Side-chain replacements in a minibinder against a helix-turn-helix protein

The starting design is a largely helical minibinder of 88 residues, which lies across several helices and loops of its target, a helix-turn-helix domain-containing protein from Nostocales. All structures and binding effects here are computed, and confirming them would take experiments.

Target sequence: MKSGWKEQLFNLKPSQSGVDPLILPMSKTKATKILGICPRTLERWAKVAGLIPEYRLILMRMKTFADQNNLKAPPITPYQVWVVGKIGELFGDLEQGIDKKPFVKAIVETNKTEYTRSEFEKDHLRFTSNVLGEANV

Starting binder: SPLIAALDTFSKDEIFSKLFSPPDGIGPEGMAKFRRYYNGEDEEKAKAEAEFEKMSEEEQDKRAEKFQELFLADIGKELLEKRAAEAA

A model of the two together, with the target as the first chain:
């Protein structure tokens, strides 16, 4: 996983429409580049993210919209990338040579409040402060 | 798009709250299908993702931009309809 992935996520360029980039879905390829992982790893981590209620809500809205418009697969929002990236950090923190998924799932299940929309917004504000303004783009 | 431009008249909280709200009209069967989707038990999802991954990066970005435009216009429409209903 790429060091400084959170900085890249919070420095996304504004859209041509001027809409806040934090609500704009992106391609899975762009998400994997931000995180520094392959598409299979993104899929594996996103399955664990399904434990998070607010992640499920935005995924449901994205999927429902795609189905209603006959679109094949929805892109991924910055919030979803943020949840997946935080879960990926748990996989990186665990000892090599074990089956990590059950432990990561248990940690996420007991700490769901760390993955809320509110925590995403707080993390963004913390990043954009002068103290965190030295983070790489 | 005038619907996307209308988003400037709504707060960030209003837009985010709409994104995190469940869509109307999902019943028990729709919820079961959605659970299979996010659990990776949806064969159509797996096929669509495999096809998407084979596309060039440029084509993937183009499709994501198209999705963005349609999706934002839909959010704008929903928020304007809510505003109009509250004014009535």
């Amino acid at each position: 996983m790429k060091s400084g992935w959170k900085e890249q996520l919070f420095n996304l360029k504004p859209s041509q429409s001027g809409v806040d980039p934090l609500i704009l879905p992106m391609s899975k390829t762009k998400a994997t580049k931000i995180l520094g992982i392959c598409p299979r790893t993104l899929e594996r981590w996103a399955k664990v993210a399904g434990l998070i209620p607010e992640y499920r809500l935005i995924l449901m809205r994205m999927k429902t919209f795609a189905d209603q418009n006959n679109l094949k697969a929805p892109p991924i929002t910055p919030y979803q990338v943020w949840v997946v990236g935080k879960i990926g950090e748990l996989f990186g923190d665990l000892e090599q040579g074990i089956d990590k998924k059950p432990f990561v799932k248990a940690i996420v299940e007991t700490n769901k409040t760390e993955y809320t929309r509110s925590e995403f917004e707080k993390d963004h504000l913390r990043f954009t402060s002068n103290v965190l303004g030295e983070a790489n783009v | 798009s005038p619907l996307i431009a209308a988003l400037d008249t709504f707060s960030k909280d209003e837009i985010f709250s709409k994104l995190f709200s469940p869509p109307d009209g999902i019943g028990p069967e729709g919820m079961a299908k959605f659970r299979r989707y996010y659990n990776g038990e949806d064969e159509e999802k797996a096929k669509a993702e495999a096809e998407f991954e084979k596309m060039s990066e440029e084509e993937q970005d183009k499709r994501a931009e198209k999705f963005q435009e349609l999706f934002l216009a839909d959010i704008g429409k929903e928020l304007l309809e809510k505003r109009a209903a509250e004014a009535a």

Binder helix 2 sets Phe16 and Phe20 against a surface that includes target Ile23, Ile58 and Arg117. The following loop and helix 3 cover the target helix bearing Met60 and Arg61. Binder helix 4 makes mostly charged contacts, and helix 5 rests Phe67 and Phe71 on target Met62 and Phe65. Each round makes one replacement in the binder and compares the result with the incumbent, the best design so far.

Round 1 is Tyr38Glu in helix 3, where the tyrosine lies against target Gly50, Arg56 and Leu59. The result is a large predicted gain, and this variant becomes the incumbent. Glu38 forms a salt bridge with target Arg56, suggesting that a complementary charge suits this spot better than a ring. A new bridge between binder Lys33 and target Asp67 may also contribute.

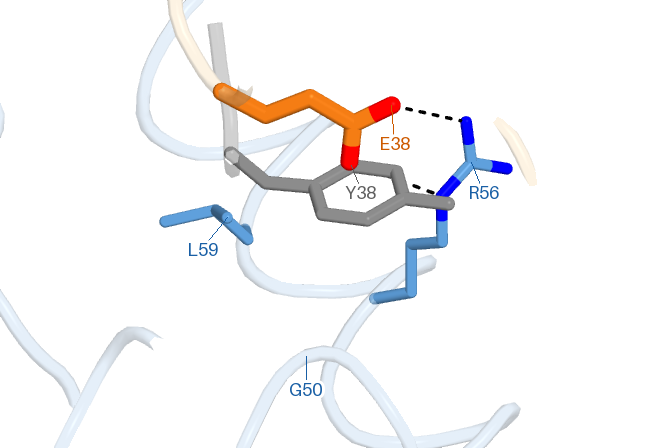
Tyr38Glu, with the old side chain in gray, the new one in orange, and target Gly50, Arg56 and Leu59 in blue. Each close-up shows one of several predicted models, with close polar atoms joined by dashes; only those that persist from model to model count as bonds in the text.

Round 2, Gln60Met, changes a helix 5 residue that touches target Thr29. The predicted effect is neutral, and the incumbent stays. Methionine touches the same threonine, so the amide seems unimportant.

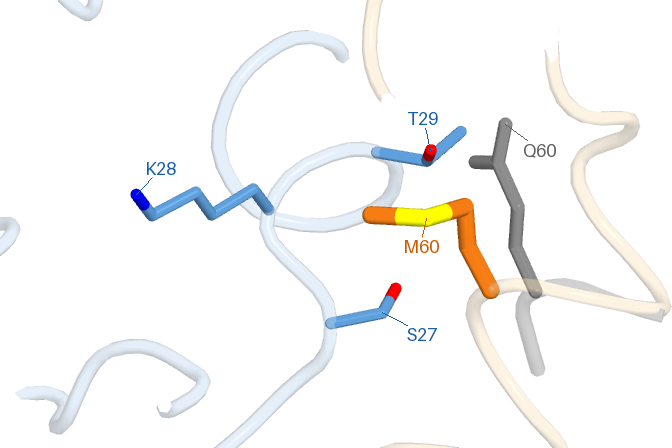
Gln60Met near target Ser27, Lys28 and Thr29, with the old binder superimposed on the new pose.

In round 3, Ile26Glu alters a loop residue resting on target Met60. It is computed to be strongly unfavorable. Glutamate still reaches the methionine, but holding a charge against a nonpolar side chain probably costs hydration with little in return.

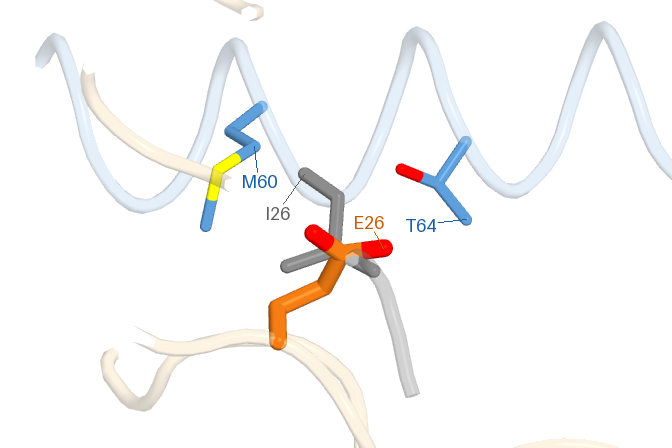
Ile26Glu beside target Met60 and Thr64.

Round 4 tests Phe71Ile in helix 5, where the ring meets target Pro25, Met62 and Phe65. The variant is inferior by the score. Isoleucine keeps the latter two contacts but loses the proline, and likely fills the space less completely than a flat ring.

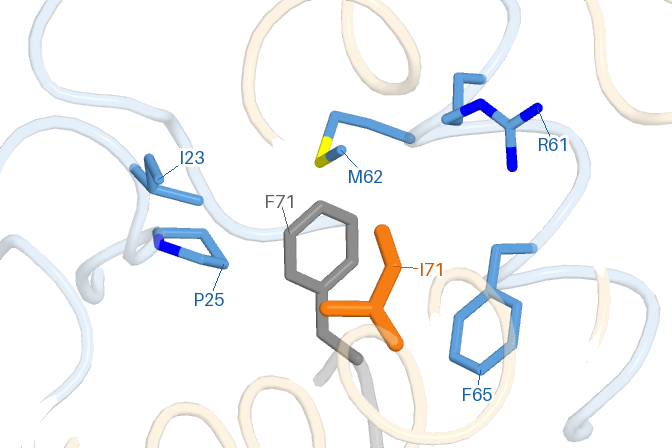
Phe71Ile among target Ile23, Pro25, Arg61, Met62 and Phe65.

Phe34Pro, in round 5, replaces a helix 3 ring that spans target Arg56, Leu59, Met60 and Lys63. A large predicted loss follows. Proline makes no lasting contact with the target and, lacking a backbone amide hydrogen, may also disturb the helix. This round cannot separate the two effects.

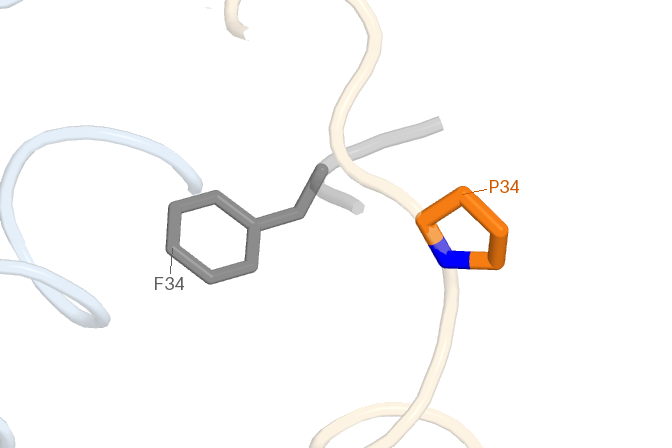
Phe34Pro, with the old binder superimposed on the new pose and no target residue near enough to draw.

Round 6, Glu78Arg, reverses a helix 5 charge that pairs with target Arg61. By the score, the two designs are about level, so glutamate stays. The new arginine only grazes target Gln68. The original salt bridge apparently adds little, as is common for ion pairs exposed to water.

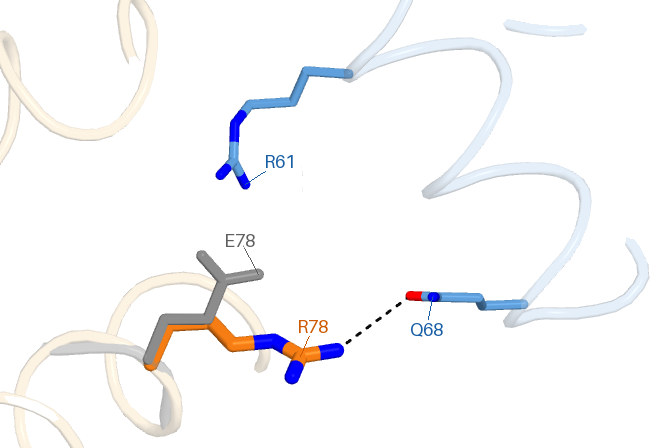
Glu78Arg with target Arg61 and Gln68.

Round 7 makes Glu57Ala in helix 5, where the glutamate pairs with target Lys33. The predicted effect is negative. Alanine has no stable partner on the target, and the missing salt bridge is a plausible cause.

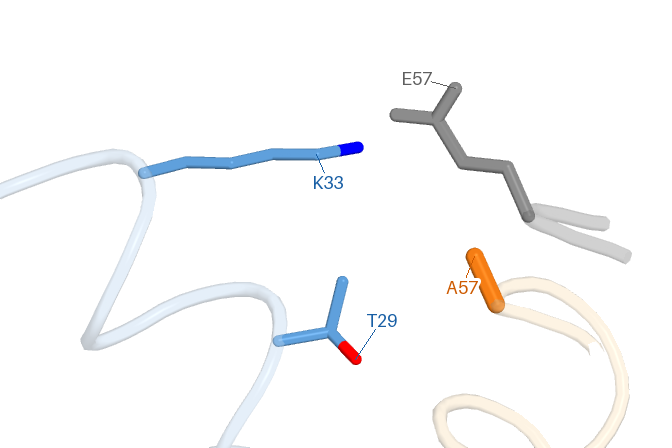
Glu57Ala near target Thr29 and Lys33.

In round 8, Phe20Tyr adds a hydroxyl to a helix 2 ring lying among target Glu54, Ile58, Tyr79 and Arg117. The variant is far inferior by the score. Tyrosine keeps the same neighbors, but binder Phe16 loses contact with target Leu22 and Phe120. The site may accommodate a polar tip poorly, unsettling the packing nearby.

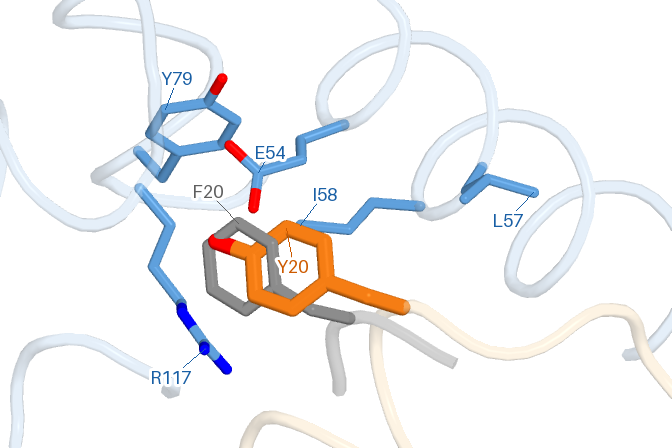
Phe20Tyr among target Glu54, Leu57, Ile58, Tyr79 and Arg117.

Round 9 is Ser17Asp, at a helix 2 serine that hydrogen-bonds to target Arg117. This is computed to be favorable, and Asp17 joins Glu38 in the incumbent. The hydrogen bond becomes a salt bridge, which probably adds charge attraction at a position already well placed to meet the arginine.

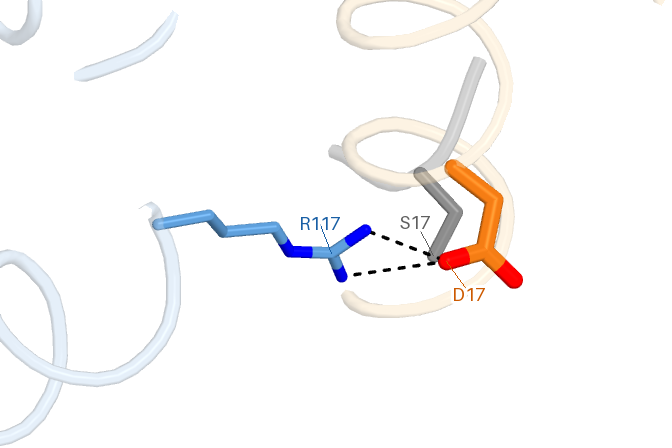
Ser17Asp beside target Arg117.

Round 10 tries Phe71Tyr, at the ring touching target Pro25, Met62 and Phe65. The outcome is a predicted loss. Tyrosine retains these partners and also reaches target Arg61, so its own contacts do not explain the result. Partial burial of the hydroxyl is one possible cost.

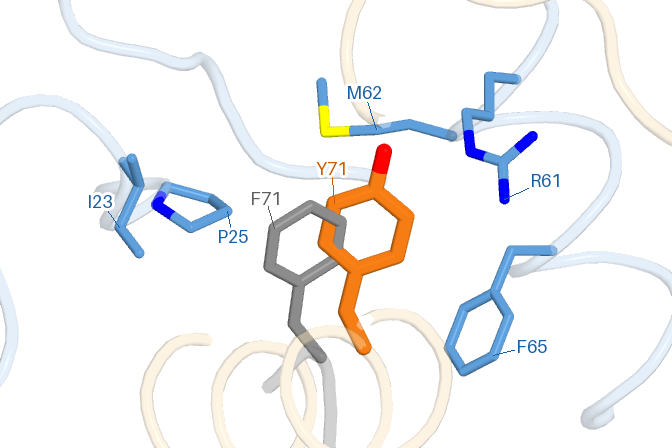
Phe71Tyr among target Ile23, Pro25, Arg61, Met62 and Phe65.

Round 11, Phe20Glu, puts an acid in place of the ring that meets target Glu54, Ile58, Tyr79 and Arg117. Its predicted effect is negative. Glutamate bridges to target Arg117, but loses Tyr79 and approaches the like charge of Glu54. The new bridge probably repays only part of the cost of removing the ring.

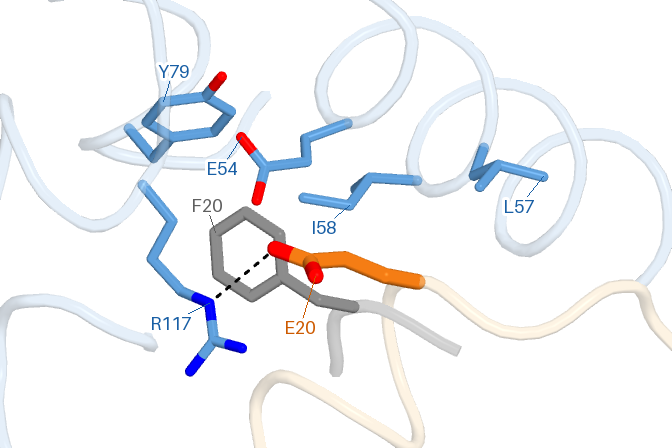
Phe20Glu with target Glu54, Leu57, Ile58, Tyr79 and Arg117.

In round 12, Pro23Glu changes a loop proline lying against target Met60, Arg61 and Thr64. It is computed to be unfavorable. Glutamate pairs with target Arg61 but leaves Met60, and binder Pro22 loses its backbone hydrogen bond to that arginine. Proline likely supplies both nonpolar contact and a suitable loop shape.

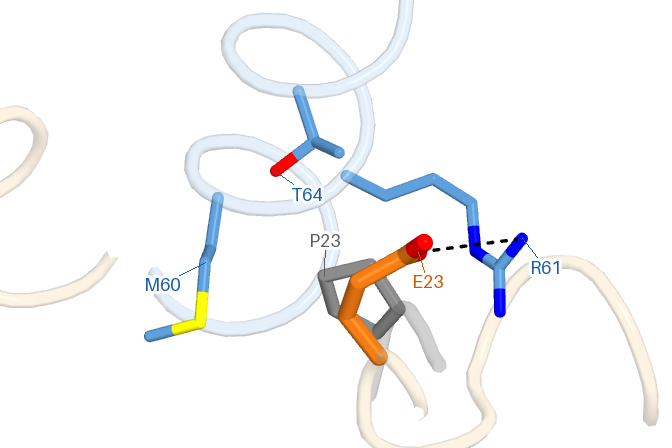
Pro23Glu beside target Met60, Arg61 and Thr64.

Round 13 tests Phe20Arg, placing a positive charge where the ring contacts target Glu54, Ile58, Tyr79 and Arg117. The predicted loss is large. Arginine bridges to target Glu54 but gives up the ring's packing, while binder Phe16 slips off target Leu22 and Ile23. Despite its charged neighbors, this position appears to prefer a nonpolar ring to either charge.

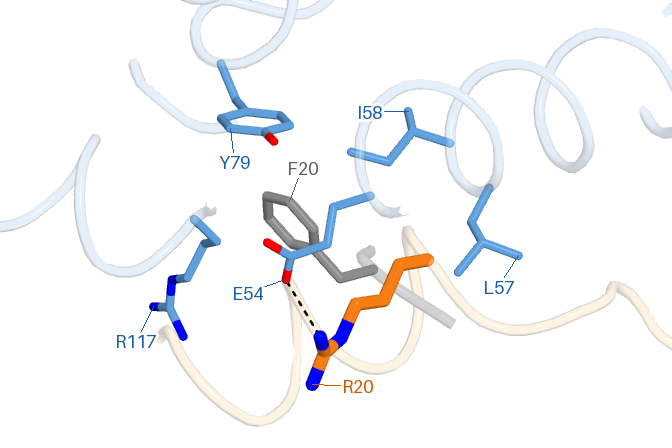
Phe20Arg with target Glu54, Leu57, Ile58, Tyr79 and Arg117.

Round 14 is Asn39Lys, at a helix 3 residue that only brushes target Lys47. There is essentially no predicted change, and the incumbent stands. The new lysine finds no consistent partner, as might be expected at the edge of an interface.

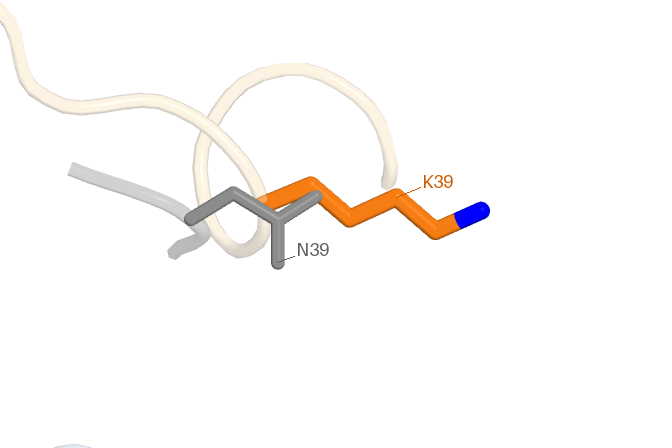
Asn39Lys, with no target residue near enough to draw.

In round 15, Asp74Tyr replaces a helix 5 acid in marginal contact with target Phe65, Gln68 and Asn69. The variant is superior by the score and becomes the incumbent. Tyrosine lies against target Arg61 and Phe65 and hydrogen-bonds to the arginine. Its greater reach likely lets it use surface that the short aspartate left open.

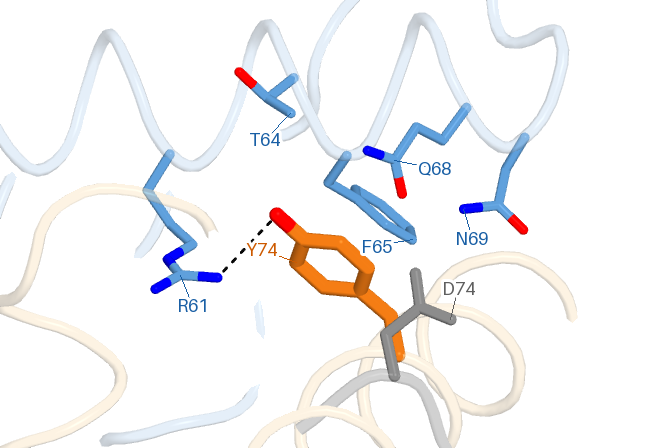
Asp74Tyr among target Arg61, Thr64, Phe65, Gln68 and Asn69.

Round 16, Ile75Val, shortens a helix 5 side chain touching target Arg61. The computed effect is negligible, and isoleucine is retained. Valine no longer holds that contact, which therefore seems to matter little.

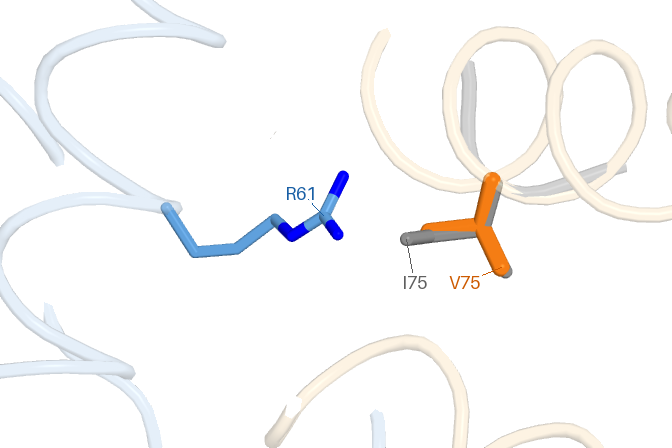
Ile75Val near target Arg61.

Round 17 makes Phe16Glu in helix 2, where the ring sits among target Leu22, Ile23, Arg117, Phe120 and Glu121. The predicted effect is strongly negative. Glutamate still touches target Ile23 and bridges to Arg117, but lies near the target's acidic Asp20 and Glu121. Lost packing and repulsion probably outweigh the bridge.

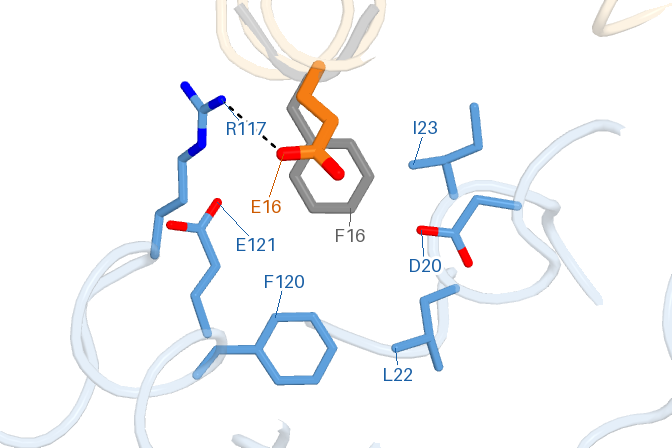
Phe16Glu among target Asp20, Leu22, Ile23, Arg117, Phe120 and Glu121.

Round 18, Ile15Leu, moves the branch point of a helix 2 side chain resting on target Ile23. This brings a predicted loss. Leucine touches the same residue, so the cause is unclear, though binder Leu72 loses its own contact with that isoleucine, hinting at an altered fit.

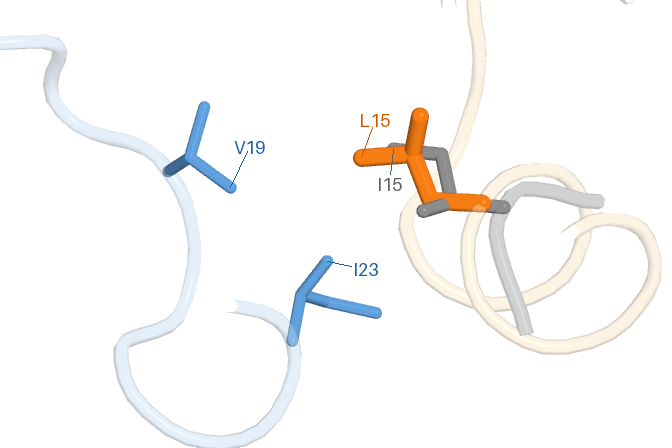
Ile15Leu beside target Val19 and Ile23.

The best design overall is the incumbent from round 15, carrying Ser17Asp, Tyr38Glu and Asp74Tyr. It is far superior to the start by the score, and its interface is predicted with confidence.

Final binder: SPLIAALDTFSKDEIFDKLFSPPDGIGPEGMAKFRRYENGEDEEKAKAEAEFEKMSEEEQDKRAEKFQELFLAYIGKELLEKRAAEAA

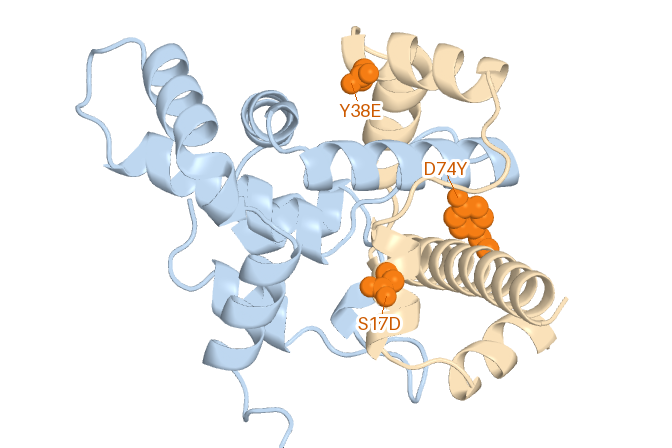
The final complex, with the target in pale blue, the binder in pale orange, and side chains that differ from the start as orange spheres.

Against this target, the predictions favor an interface built on nonpolar packing. Binder positions 16, 20, 34 and 71 do best with phenylalanine among the residues tried, and at 20 and 71 even tyrosine is a predicted loss. Binder Ile15 against target Ile23, and binder Pro23 and Ile26 over target Met60, support those rings.

Around this core, the predictions favor partners for the target's arginines: an acid at binder position 38 for Arg56, an acid at 17 for Arg117, and a tyrosine at 74 for Arg61 and neighboring Phe65. Glutamate is also preferred to alanine at binder position 57, although its salt bridge is absent from the final model. Binder positions 39, 60, 75 and 78 tolerate the replacements tried. The things to avoid are proline in place of the helix 3 phenylalanine and charges in place of well-packed nonpolar residues. At binder positions 16, 20 and 23, such a charge is computed to be unfavorable even when it forms a new salt bridge.